# Residue replacements in a nanobody against F-box only protein 39-like

The target is F-box only protein 39-like, from Camelus: MEQSSQSQHLCPHLSSPLALFQKLTFEFNNNHESLDEELHLLILSCRKLFYFKIWAFLDVKFVERILKSQEEGQCALRTLKVRIYTNRCETNEEDRTLREIYRKYRKLIDSELNYFVIAYPMM

The starting nanobody, numbered sequentially like the target, is: EVQLVESGGGLVQAGGSLRLFCAASGFTLSNAIVAWLRQAPGKRREWVALIISKDLPNYADSVKDRFTISRDNAKNTVSLQMNSLKPEDTAIYFCARLLSIGNWLWGQGTQVTVSS

Modelled complex:
């Protein structure tokens, strides 16, 4: 009993509780500072995560990165909701890119996801 | 050599407040993904709060509006301010830092007991 506690500070415990994250919701103004890679890392690190919702400044390719990871079995979301803050001048191009991403992953999205992804113009 | 150490736990009356600290040695917590989790007797461990870069937080529904996670880069700590405590908040609280995909380092925990 006591001997197993000796390794807790040097080696992560095998029954990590961190896999218990099931839903993550973020809404914030990150002031154009990039969060894409960090959020992707977090998603891949939460094994029971089935719901991810975010409203932030993000690159539209963030959505594609998540979808590719799910296609490859690296995550298993059931709900993906992303509202990407965008400039009015760029909204049409971002919408076009999001539609292209949807078409590329349509089979996965339609079979596995409650999917809501839009470019959301800021004033 | 690297470790996380929680502190600030104790006994508190329902409705009271307590502040937990997670201190890192051997590495920095600046811009790190850090989480607080808890495990009550006889229950599964559950997440409580998460802080990512730029000090952006996320909370479990059960603690939202009562708990606040924050980071102090100068002291290399992450803290959890717990207000309006309830007996159901009684648990061992752990902090954890994400090192790489799926690889978390976590501390030994600190006991919080909320009496009615």
């Amino acid at each position: 009993m006591e001997q197993s506690s000796q390794s807790q500070h040097l080696c992560p415990h095998l029954s990590s509780p961190l896999a218990l994250f099931q839903k993550l919701t973020f809404e914030f103004n990150n002031n154009h500072e990039s969060l894409d890679e960090e959020l992707h890392l977090l998603i891949l690190s939460c094994r029971k995560l089935f719901y991810f919702k975010i409203w932030a400044f993000l690159d539209v390719k963030f959505v594609e990165r998540i979808l590719k990871s799910q296609e490859e079995g690296q995550c298993a979301l059931r709900t993906l909701k992303v509202r990407i803050y965008t400039n009015r001048c760029e909204t049409n191009e971002e919408d076009r890119t999001l539609r292209e991403i949807y078409r590329k992953y349509r089979k996965l999205i339609d079979s596995e996801l409650n999917y809501f992804v839009i470019a959301y113009p800021m004033m | 050599e690297v470790q996380l150490v929680e502190s600030g736990g104790g006994l508190v009356q329902a409705g009271g407040s307590l502040r937990l600290f997670c201190a890192a040695s051997g590495f920095t917590l600046s811009n790190a993904i850090v989480a607080w989790l808890r495990q009550a007797p006889g229950k599964r461990r559950e997440w409580v709060a998460l802080i990512i870069s730029k000090d952006l937080p996320n909370y479990a529904d059960s603690v939202k509006d009562r708990f606040t996670i924050s980071r102090d880069n100068a002291k290399n700590t992450v803290s959890l301010q717990m207000n309006s405590l309830k007996p159901e908040d009684t648990a061992i609280y752990f902090c954890a830092r994400l090192l790489s995909i799926g690889n978390w380092l976590w501390g030994q925990g600190t006991q919080v007991t909320v009496s009615s």

All structures and binding outcomes here are computed predictions, not experimental measurements.

## Round 1: Leu50Trp/Ser100Gln

Leu50, in CDR2, rests against target Phe21 and Leu42, while Ser100, in CDR3, grazes target Leu41 and Ser45. The pair brings a large predicted loss and is dropped. No reliable complex emerges; possibly tryptophan is too bulky for the space leucine fills.

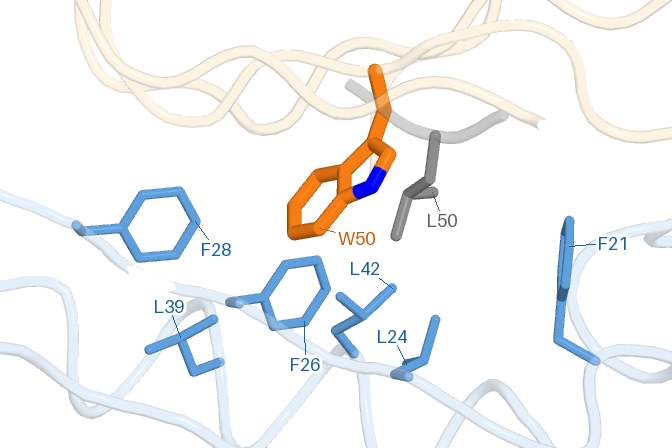
Leu50Trp near target Phe21 and Leu42, with the old side chain gray, the new one orange and target residues blue. In every panel, a dashed line is a polar contact in that particular model; the discussion ignores those that don't recur across predictions.

## Round 2: Asn31Phe/Ser100Thr

Asn31, in CDR1, brushes target Glu38, and Ser100 skims the same helix. Predicted binding is weaker, so the starting sequence stays. The variant cannot be placed with confidence, and such faint original contacts do not explain why.

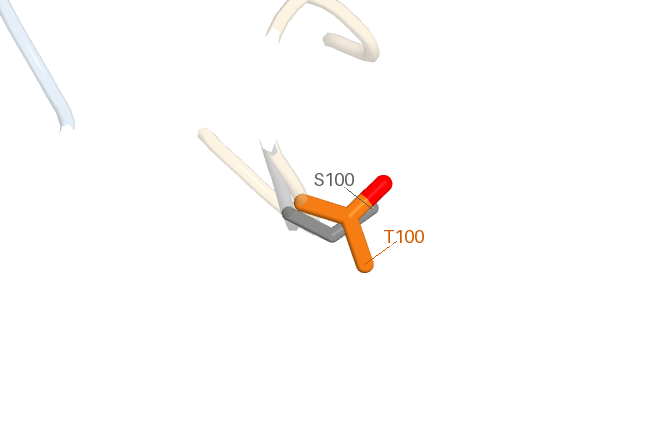
Ser100Thr, with no target residue near enough to draw.

## Round 3: Asp55Gly/Leu56Tyr

In CDR2, Asp55 has no lasting contact, while Leu56 lies against target Phe28 and Leu35. This variant is predicted to bind better and becomes the parent sequence. Tyr56 keeps both partners and hydrogen-bonds to the backbone of target Asn29, and binder Ile52 gains target Phe28. A ring with a polar tip plausibly suits this partly hydrophobic spot, though Gly55 may also help by relaxing the loop.

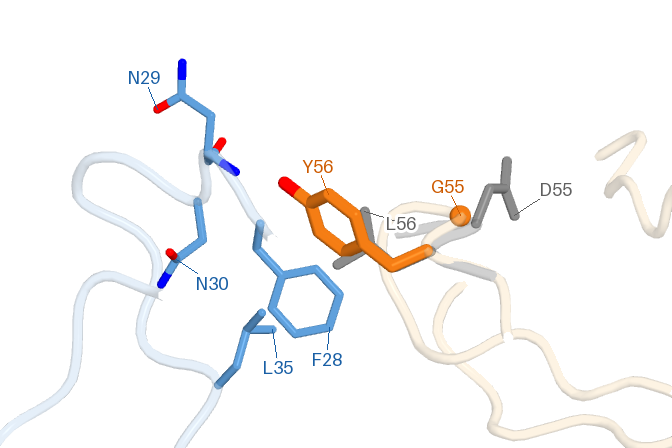
Leu56Tyr and Asp55Gly, with target Phe28, Asn29 and Leu35.

## Round 4: Lys54Gly/Asn58Ser

Lys54 leans on target Glu33. Asn58 touches target Leu24 and Phe26 and hydrogen-bonds to the Thr25 backbone, along a strand. The result is a large predicted gain, and both replacements enter the parent sequence. Gly54 hardly reaches Glu33, Ser58 keeps the hydrogen bond and Phe26, and binder Ile52 picks up target Leu39. Smaller residues may let CDR2 settle closer.

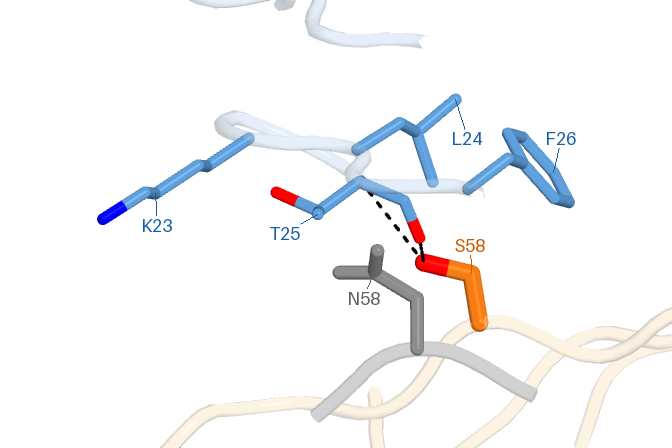
Asn58Ser beside target Leu24, Thr25 and Phe26.

## Round 5: Ser58Trp/Ser100Leu

Ser58 holds the backbone of target Thr25, and Ser100 sits loosely by target Leu41 and Ser45. Together the replacements are predicted to be very harmful and are discarded. Trp58 reaches target Phe21, Leu24 and Phe26 but gives up the hydrogen bond, while Leu100 adds nothing. The nanobody moves, and its Leu50 and Ile52 lose Phe26, suggesting that the indole displaces useful packing.

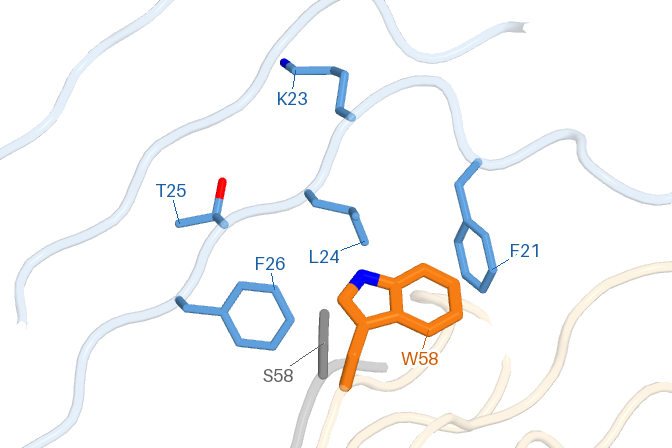
Ser58Trp against target Phe21, Leu24 and Phe26.

## Round 6: Leu50Val/Tyr56Ile

Leu50 spans target Phe21, Phe26 and Leu42. Tyr56 now meets target Phe28, Asn30 and Leu35 and hydrogen-bonds to Glu33. The variant is predicted to bind worse and is not kept. Val50 retains only Phe26 and Ile56 only Phe28, so these shorter, branched side chains probably underfill the interface.

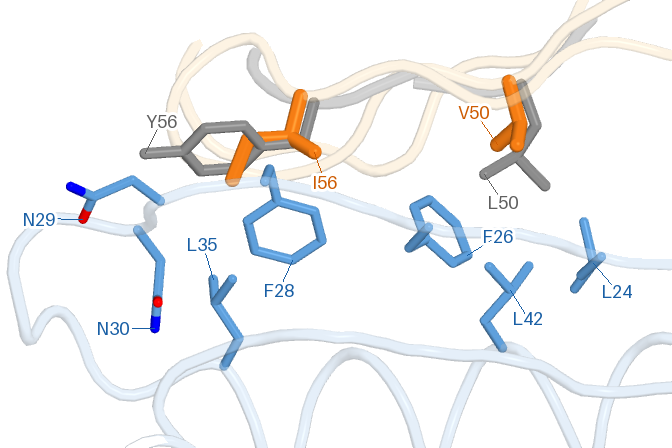
Tyr56Ile and Leu50Val, with target Phe26, Phe28, Leu35 and Leu42.

## Round 7: Ser53Gln/Leu98Val

Ser53 hydrogen-bonds to target Glu38 through both backbone and hydroxyl, and Leu98, in CDR3, covers target Leu41 and Ser45. A predicted loss leaves the parent sequence unchanged. Gln53 keeps only the backbone bond. The nanobody repositions, taking Val98 to target Pro17 and Leu18 and pulling binder Ile33 off Glu38 and Leu42. A looser hold on the Glu38 helix is the likely cost.

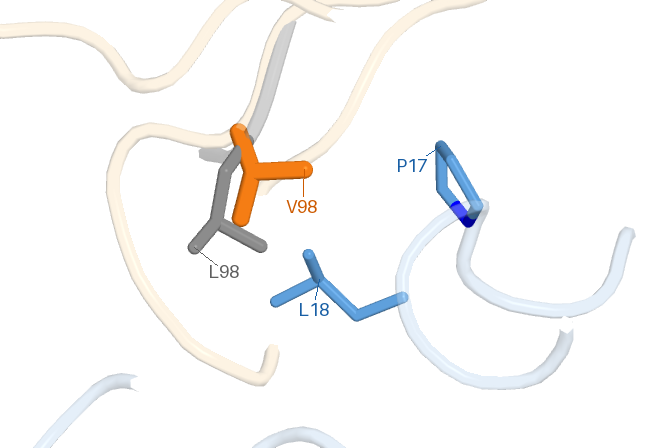
Leu98Val near target Pro17 and Leu18, with the old binder superposed on the new pose.

## Round 8: Tyr56Leu/Leu99Pro

Tyr56 bridges target Phe28, Leu35 and Glu33, while Leu99 has no consistent partner. Predicted binding is much weaker, and the pair is set aside. Leu56 touches target Phe26, Asn29 and Leu35 but loses Phe28 and the hydrogen bond, and the nanobody slips. Pro99 makes no stable contact, yet could distort CDR3.

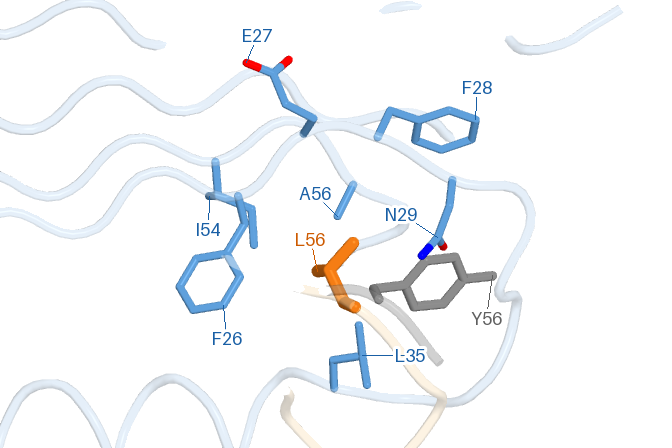
Tyr56Leu among target Phe26, Phe28, Asn29 and Leu35.

## Round 9: Ser53Leu/Gly54Tyr

Ser53 grips target Glu38, and Gly54 just brushes target Glu33. The combination is predicted to be harmful and goes no further. Leu53 merely lies against Glu38, and Tyr54 meets Glu33 and Leu35. That added surface apparently fails to repay the lost hydrogen bonds.

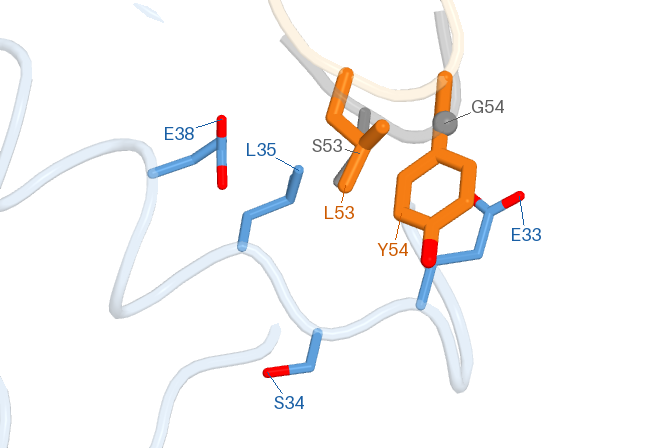
Ser53Leu and Gly54Tyr, with target Glu33, Leu35 and Glu38.

## Round 10: Ser53Ala/Ser100Ala

Ser53 donates its hydroxyl hydrogen to target Glu38, whereas Ser100 only grazes target Leu41 and Ser45. With both trimmed, the nanobody is predicted to bind worse, so the serines stay. Ala53 keeps the backbone bond, and Ala100 behaves as before. The missing hydroxyl bond to the carboxylate is the simplest explanation.

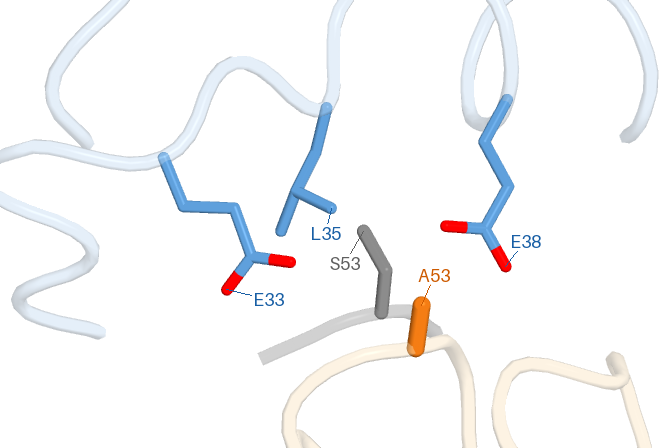
Ser53Ala facing target Glu38.

## Round 11: Ser58Asn/Ser100Leu

Ser58 contacts target Thr25 and Phe26, and Ser100 remains peripheral. A large predicted loss rules the pair out. Asn58 preserves the hydrogen bond and adds target Leu24, but binder Ile52 loses target Leu39, the contact gained in round 4. This hints that CDR2 sits better with serine, although Leu100, still only grazing, could also be responsible.

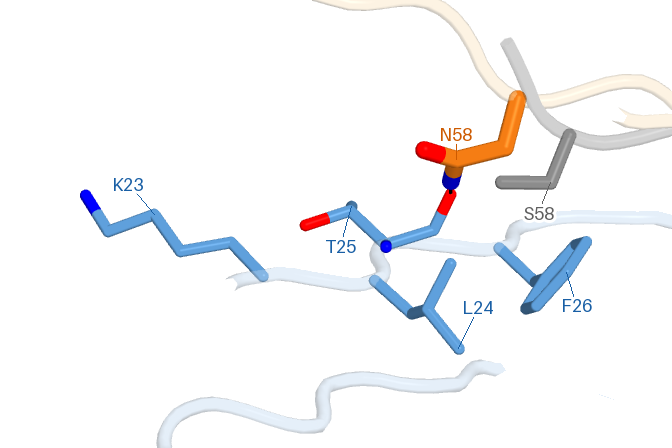
Ser58Asn along target Leu24, Thr25 and Phe26.

## Round 12: Tyr56Lys/Ser58Val

Tyr56 lies on target Phe28 and bonds to Glu33, while Ser58 bonds to the target's Thr25 backbone. Predicted binding is far weaker, and the parent sequence stands. There is no dependable model of the complex, but lysine lacks the ring and valine the hydroxyl, so either could loosen CDR2.

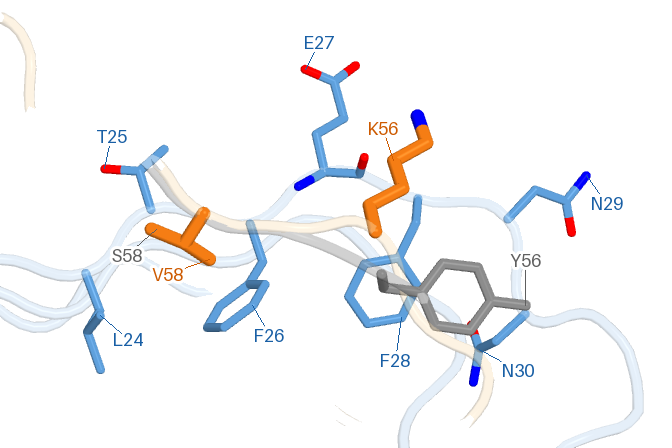
Tyr56Lys and Ser58Val near target Thr25, Phe26 and Phe28, with the variant superposed on the earlier pose.

## Round 13: Ile52Gln/Tyr56Phe

Ile52 nestles among target Phe26, Phe28 and Leu39, near where Tyr56 bonds to target Glu33. This pair is predicted to be very harmful and is rejected. The binding arrangement becomes uncertain. Glutamine would put a polar amide in a hydrophobic cluster, and phenylalanine cannot make the tyrosine's hydrogen bond.

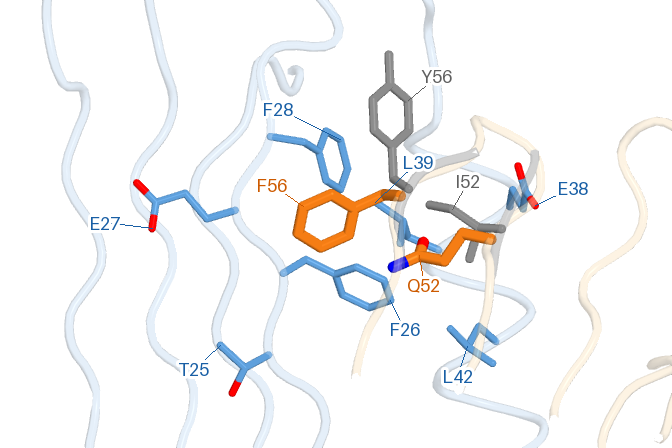
Ile52Gln and Tyr56Phe, with target Phe26, Phe28 and Leu39, the variant overlaid on the earlier pose.

## Round 14: Ser100Arg/Gly102Pro

Ser100 skims target Leu41 and Ser45, and the Gly102 backbone hydrogen-bonds to Ser45. Predicted binding is stronger, making this the parent sequence. Neither new residue holds the target consistently. Instead the nanobody resettles: its Ala96 and Leu98 meet target Pro17, Leu98 also reaches Leu18, and Leu99 takes over Leu41 and Ser45. The benefit seems indirect, perhaps from proline reshaping CDR3.

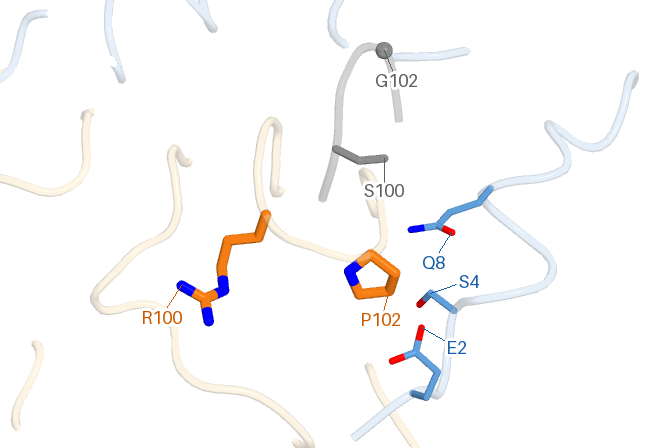
Gly102Pro and Ser100Arg, with target Glu2, Ser4 and Gln8, the old binder overlaid on the new pose.

## Round 15: Gly54Arg/Pro57Thr

Gly54 lightly touches target Glu33, as Pro57 does target Thr25 and Phe26. The variant is predicted to bind much worse and is abandoned. Arg54 reaches Glu33 and Thr57 grazes target Phe28, but the nanobody shifts, separating its Ile52 from Phe26 and its Ala96 and Leu98 from target Pro17. CDR2 may need the backbone freedom of glycine.

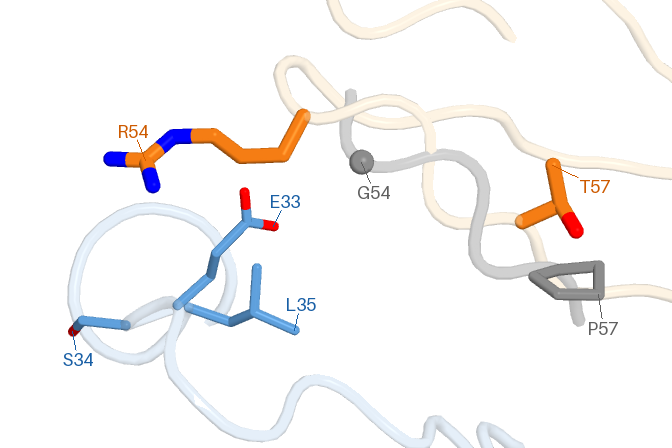
Gly54Arg and Pro57Thr, with target Glu33 and Leu35.

## Round 16: Ile52Ser/Leu99Ile

Ile52 fills the space between target Phe26, Phe28 and Leu39, and Leu99 now contacts target Leu18, Leu41, Leu42 and Ser45. The predicted loss is large, so neither replacement is kept. The nanobody docks differently, with Ser52 only brushing target Leu35 and Glu38 and Ile99 disengaged. Both hydrophobic anchors appear to be lost.

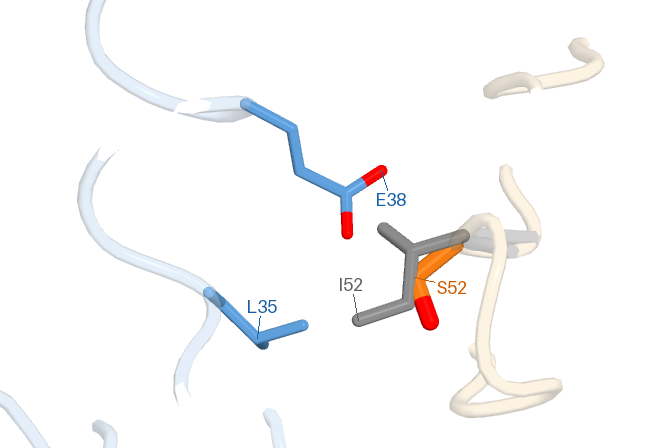
Ile52Ser near target Leu35 and Glu38, with the old binder superposed on the new pose.

## Round 17: Ile52Leu/Pro57Thr

Ile52 occupies the same hydrophobic cluster, and Pro57 skirts target Thr25 and Phe26. The pair is predicted to be harmless, but with no clear gain the parent sequence stays. Leu52 keeps target Phe26 and Leu39 while trading Phe28 for Glu38, so a similar aliphatic residue seems sufficient. Thr57 sits much like proline, which points toward Arg54 as the trouble in round 15.

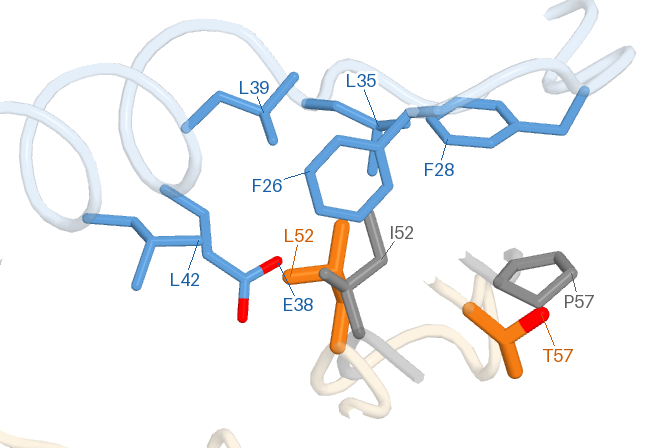
Ile52Leu and Pro57Thr, with target Phe26, Phe28, Glu38 and Leu39.

## Round 18: Gly54Lys/Asn103Ser

Gly54 is only just within reach of target Glu33, and Asn103, in CDR3, of target Gln8. Predicted binding becomes much weaker, and the pair is dropped. Lys54 meets Glu33 and Leu35, Ser103 loses touch, and the nanobody moves, its Trp106 leaving target Leu20. Again a long side chain at 54 seems unwelcome, even with a charge complementary to Glu33.

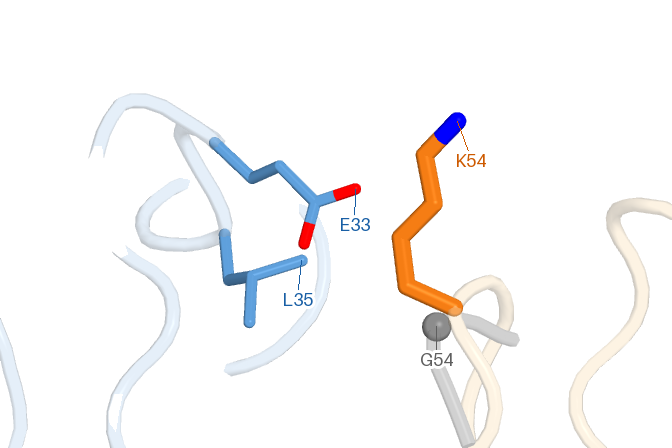
Gly54Lys beside target Glu33 and Leu35.

## Round 19: Gly26Ile/Tyr56Phe

Gly26, in CDR1, has no regular target contact, while Tyr56 combines packing with its bond to target Glu33. A large predicted loss follows, and the parent sequence is retained. Phe56 still meets target Phe28, Asn30 and Leu35 but lacks the hydrogen bond, and the nanobody's Ala96 and Leu98 drift off target Pro17. The hydroxyl probably matters, though Ile26, without a partner, could strain CDR1.

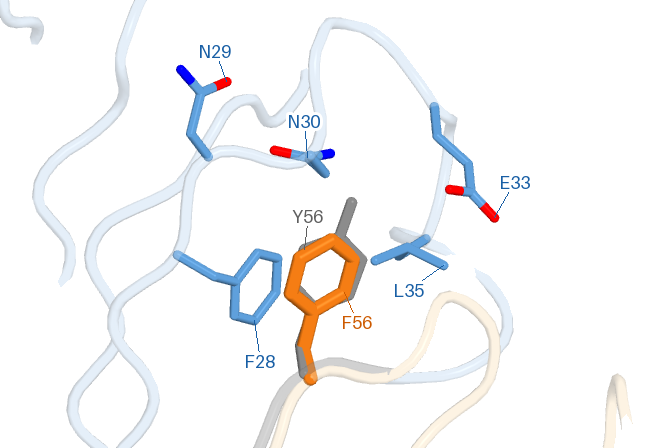
Tyr56Phe among target Phe28, Asn30, Glu33 and Leu35.

## What the target wants

The best design comes from round 14 and carries Lys54Gly/Asp55Gly/Leu56Tyr/Asn58Ser/Ser100Arg/Gly102Pro. It is predicted to bind much better than the start, with a confidently modelled interface.

Its sequence is: EVQLVESGGGLVQAGGSLRLFCAASGFTLSNAIVAWLRQAPGKRREWVALIISGGYPSYADSVKDRFTISRDNAKNTVSLQMNSLKPEDTAIYFCARLLRIPNWLWGQGTQVTVSS

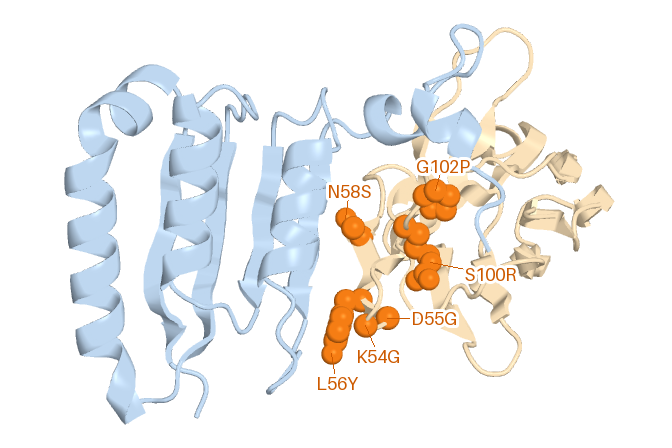
The final complex, with the target pale blue, the binder pale orange and side chains that differ from the start as orange spheres.

The predictions favor medium-sized aliphatic side chains on the target's hydrophobic surface: Leu50 against target Phe21, Phe26 and Leu42, and isoleucine or leucine at 52 against Phe26 and Leu39. In CDR3, Leu98 and Leu99 cover target Pro17, Leu18, Leu41 and Leu42. The pair Arg100 and Pro102 seems to help position them, while binder Trp104 and Trp106 also lie against Pro17.

Around that core, the predictions favor hydroxyls: Ser53 for target Glu38, Tyr56 for Glu33 and Ser58 for the Thr25 backbone, with glycine at 54. They disfavor large side chains at 54 or 58, polar ones at 52, resizing Leu50 and removing those hydroxyls. Because every replacement is tested in a pair, these preferences for individual positions remain inferences.